Mutating a minibinder against ornithine carbamoyltransferase

The target is ornithine carbamoyltransferase from Sphaerotilaceae, possibly just one domain of it.

Target sequence: MNSNLDHRRPAPSLPFTTVDGRRRLLDAAQALYQAADAGAPQRPLRGKNIALLSESYDADDTRDLIRAATEAGAQVARIRPSEAGLHDLTTARMLGRLYDAILCEGMPAELVCTLRRETGVPVHADLCDLLPDLQAEADAEPGLPRCAGRTYLLQALLVDTLG

Starting binder: MAEKFEKVKKQLDQAIDEYPGNADRSSILLLLYALAKSIAETSDPEEIEEKEKRLDKLEKRVENLPEEAKKAFQEIVDELREILEEMR

All the structures and binding outcomes below come from computation, and none has been measured.

G21->K, applied to the starting binder, yields a looser predicted complex. The binder's loop residue G21 makes a backbone hydrogen bond to target Q75. Lysine gives that up to lie against target N49 and L98 and form a salt bridge with D100, while binder S27 loses its packing on target I79. The new charge pair apparently does not pay for disturbing the loop, so the starting binder remains the baseline.

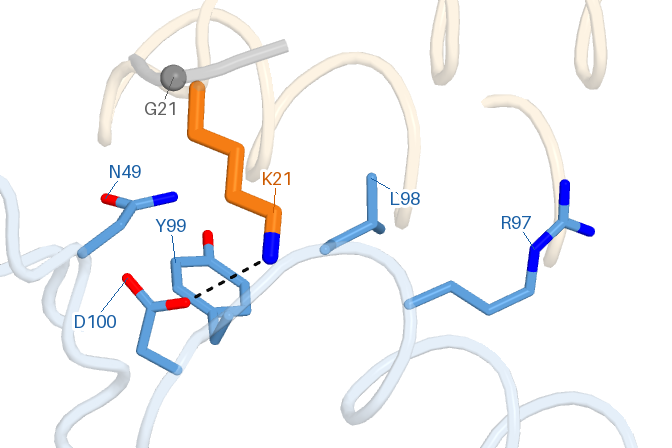
G21->K near target N49, L98 and D100, with the old side chain in gray, the new one in orange and target residues in blue. Here and below, any dashes link polar atoms that lie close in one sampled model; the text goes by what most predictions agree on, which may be fewer bonds.

With I16->V, the predicted hold on the target is tighter. Both side chains reach from the binder's first helix to target M94, R97 and L98, and binder A23 now also touches target A77. Valine is still branched and hydrophobic but one carbon smaller, which may let the binder settle more comfortably. This becomes the baseline.

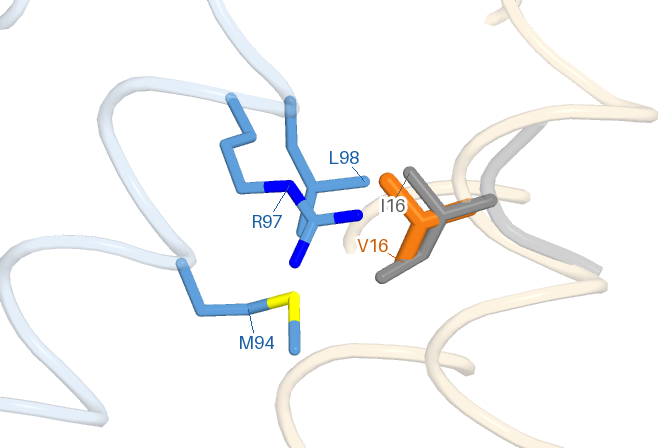
I16->V beside target M94, R97 and L98.

The G21->K + S26->A + I28->V variant is predicted to bind less tightly than the baseline. K21 again trades the bond to target Q75 for a salt bridge with D100. In the binder's second helix, A26 keeps the serine's packing on target L98 and Y99, and position 28 has no lasting target contact either way. The lysine is a suspect, given its result alone, but the other mutations may contribute.

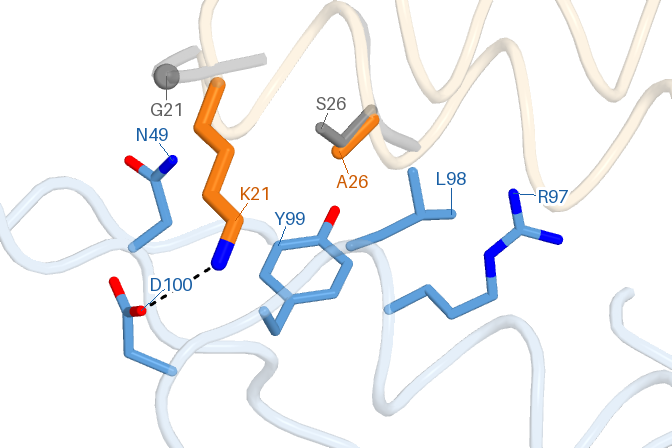
G21->K and S26->A with target N49, R97, L98, Y99 and D100.

Next is L32->S, which is expected to associate much less readily than the baseline. Neither residue at this second-helix position holds a contact with the target, so the effect looks indirect. Binder D13 loses its salt bridge to target R97, and binder L30 shifts from target L98 toward T91. Leucine probably supports the binder's own fold in a way that a small polar serine cannot.

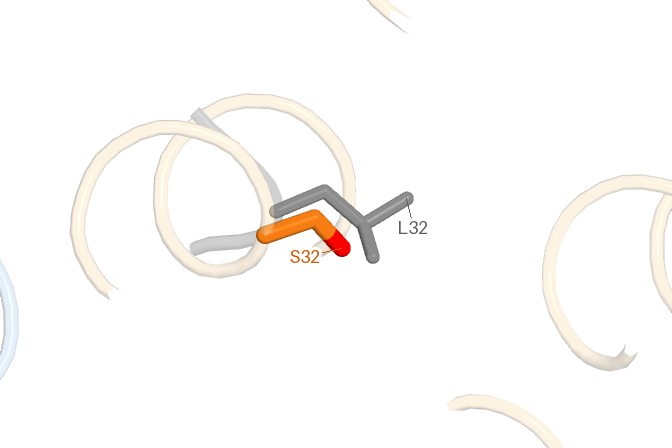
L32->S, with no target residue near enough to be drawn.

Y33->T yields a far looser binder in the prediction. The tyrosine, on the second helix, hydrogen-bonds to target T90 and packs against T91 and M94, whereas threonine reaches only M94. A short side chain likely leaves much of this stretch of target helix uncovered.

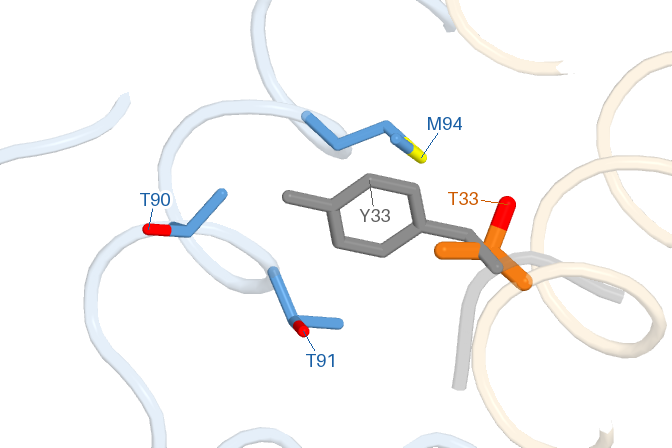
Y33->T facing target T90, T91 and M94.

For R54->G, the modelled grip is looser. This arginine on the binder's third helix only grazes target E83, and glycine makes no persistent contact. So little is lost directly that the cause may be glycine's poor fit to a helix, or the removal of positive charge near an acidic residue.

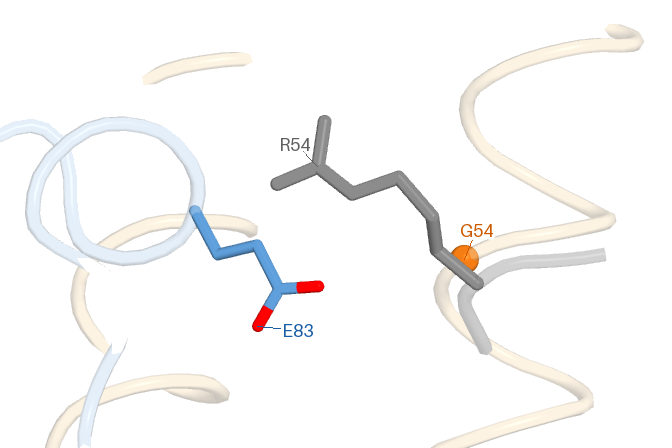
R54->G near target E83.

The D13->L + D17->V + L30->R variant is predicted to bind far less tightly, and the model cannot place it reliably. In the baseline, both first-helix aspartates form salt bridges with target R97, while binder L30 nestles among target I79, A84, M94, L95 and L98. Removing the acids and pushing a charge into that hydrophobic patch could each be costly, and this design cannot separate them.

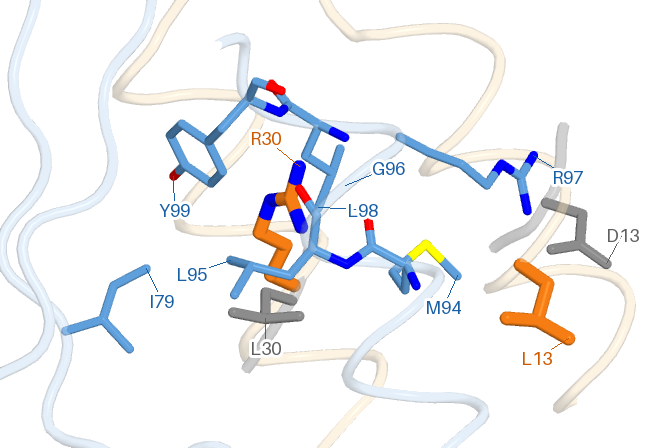
L30->R and D13->L laid onto the earlier design's pose, with target I79 and M94 through Y99.

With A23->G + S27->F + L31->F, the binder is expected to associate less readily. Binder A23 packs against target N49, Q75, V76 and A77, and glycine retains only a backbone bond to Q75. F27 loses the serine's packing on target I79 and its backbone bond to Y99, merely brushing the surface. F31 keeps target E83 and A84 and adds I79. The lost fit against the target's strands plausibly outweighs that gain.

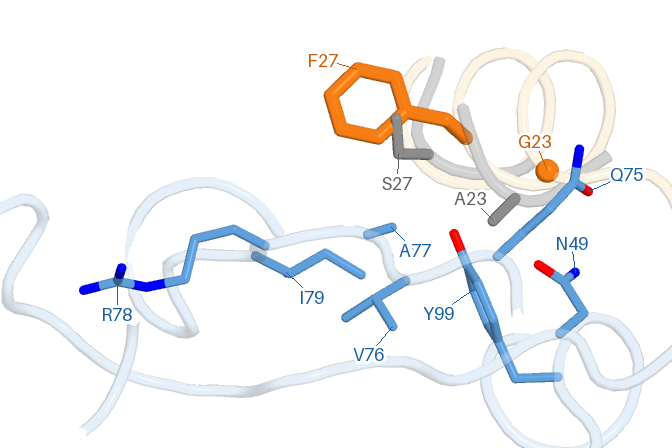
A23->G and S27->F with target N49, Q75 through I79, and Y99.

D13->E + G21->K + L31->F yields a much looser computed complex. E13 only skims target M94 and R97, without the aspartate's salt bridge. K21 once more pairs with target D100 at the expense of Q75, and F31 touches target E83 and A84 just as leucine does. The missing link to R97 may compound the loop change, though no one mutation can be singled out.

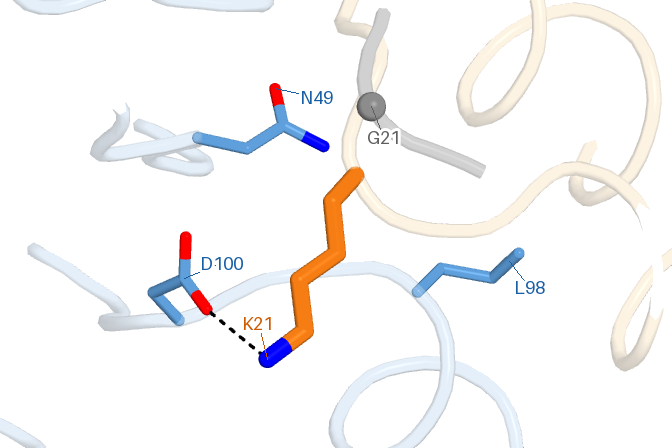
G21->K beside target N49, L98 and D100.

After D17->G, the predicted hold is looser. The binder's salt bridge from this position to target R97 disappears, with no other contact changing. That suggests the charge pair is useful, although glycine may also weaken the first helix.

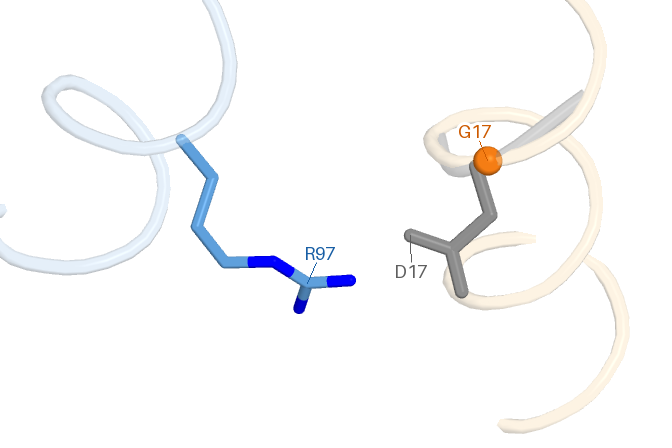
D17->G opposite target R97.

The V16->L + L30->Y + K37->D variant binds far less tightly in the model, with no dependable bound arrangement. The former contacts suggest why. Leucine reshapes the binder's fit against target M94 and L98, tyrosine brings bulk and a hydroxyl to L30's hydrophobic patch, and aspartate puts a like charge where binder K37 pairs with target D88. Their shares of the loss are unknown.

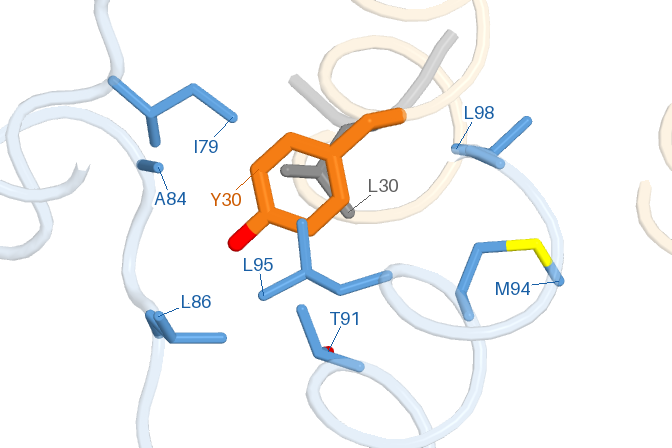
L30->Y among target I79, A84, L86, T91, M94, L95 and L98.

V16->A + S26->E + R54->K is expected to associate much less readily, and it too has no trustworthy pose. Alanine may be too small to cover the target surface that V16 does, and glutamate puts a charge where binder S26 sits against target L98 and Y99. Lysine at 54 preserves the charge near target E83 and seems the mildest change, but it is not tested alone.

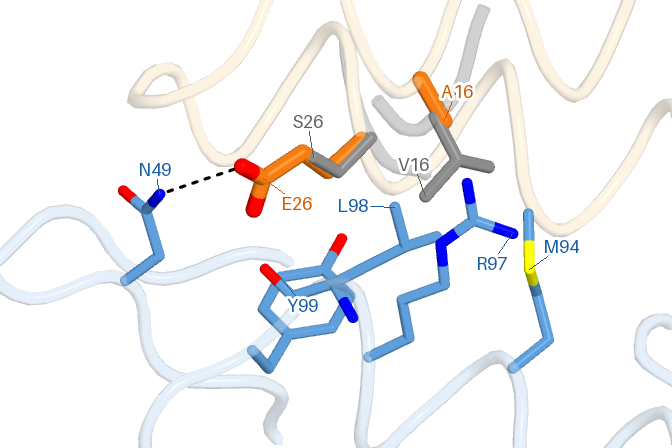
S26->E and V16->A with target N49, M94, R97, L98 and Y99.

P20->K + S27->K + Y33->F yields a tighter predicted binder. In the loop, proline has no lasting target contact, while K20 bonds to target N49 through the backbone; G21 also bonds to N49 in place of Q75. K27 preserves the contacts with target I79 and Y99 and adds a hydrogen bond to the backbone of R78. F33 packs on target T90, T91 and M94 without a hydroxyl, suggesting that the ring is what the threonine variant lacks. Elsewhere, binder L29 reaches target L98 and binder R61 pairs with target E83. The credit belongs to the set, and all three mutations enter the baseline.

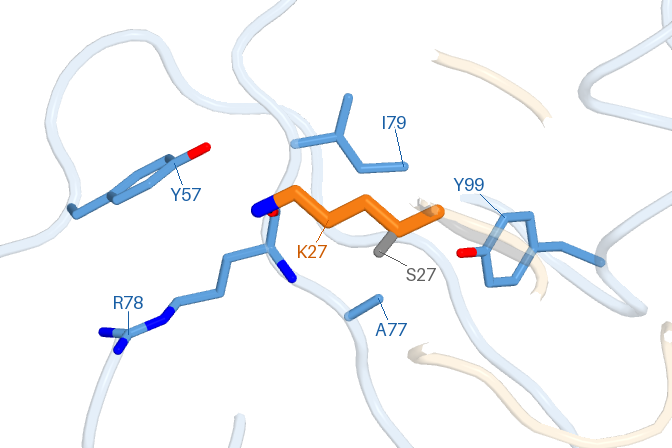
S27->K with target Y57, A77, R78, I79 and Y99.

For G21->K + A34->G + K37->M, the computed hold is far looser. This time K21 makes a backbone bond to target Q75 instead of N49, with no bridge to D100. On the second helix, G34 keeps only a trace of alanine's packing on target A84, and M37 cannot form the salt bridge with D88. Binder D17 also loses target R97. Several anchors weaken together, which likely explains the size of the drop.

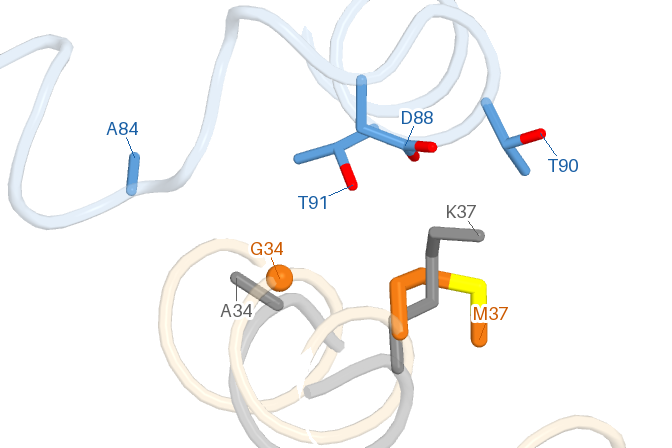
K37->M and A34->G near target A84, D88, T90 and T91.

The D13->E variant is predicted to bind about as tightly as the baseline. Glutamate keeps the salt bridge to target R97, although binder V16 loses touch with that arginine and the loop trades K20's bond to target N49 for one from G21 to Q75. Either acid seems workable here, so this mutation alone probably does not explain the earlier triple mutant's loss. The baseline keeps D13.

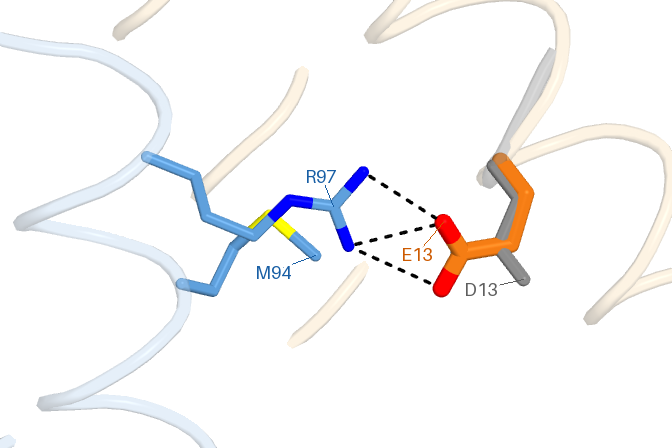
D13->E beside target M94 and R97.

The best design overall carries I16->V + P20->K + S27->K + Y33->F. It is predicted to bind far better than the starting binder, and its interface is modelled with confidence.

Final binder: MAEKFEKVKKQLDQAVDEYKGNADRSKILLLLFALAKSIAETSDPEEIEEKEKRLDKLEKRVENLPEEAKKAFQEIVDELREILEEMR

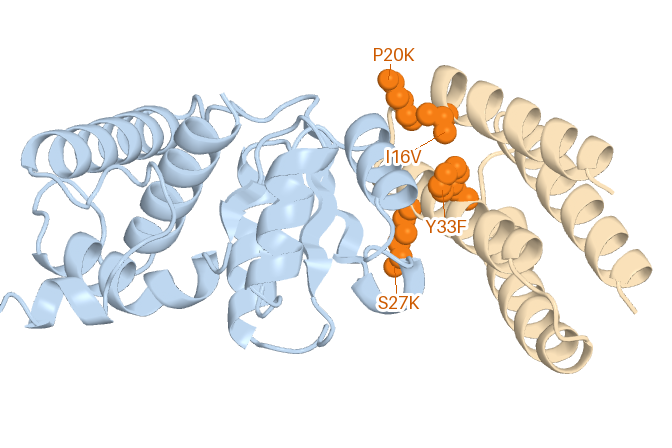
The final complex, with the target in pale blue, the binder in pale orange and the side chains that differ from the start as orange spheres.

The predictions favor a binder that covers the target's hydrophobic patch around I79, A84, M94, L95 and L98. That means leucine at binder position 30, a compact valine at 16 and an aromatic ring at 33, flanked by L29, L31 and A34. Around the rim they favor complementary charges: acids at 13 and 17 for target R97, K37 for target D88 and R61 for target E83. Toward the target's strands, the preferred design keeps G21, A23 and S26 small and has lysines at 20 and 27, though those lysines are only tested together with F33.

The predictions argue against lysine at binder position 21, even when it gains a salt bridge, and against threonine at 33 or glycine in the helices. Charged or bulkier residues at 30 and a charge at 26 also look risky, on the evidence of combined mutations only. Finally, they favor keeping L32, which seems to matter without any steady contact with the target.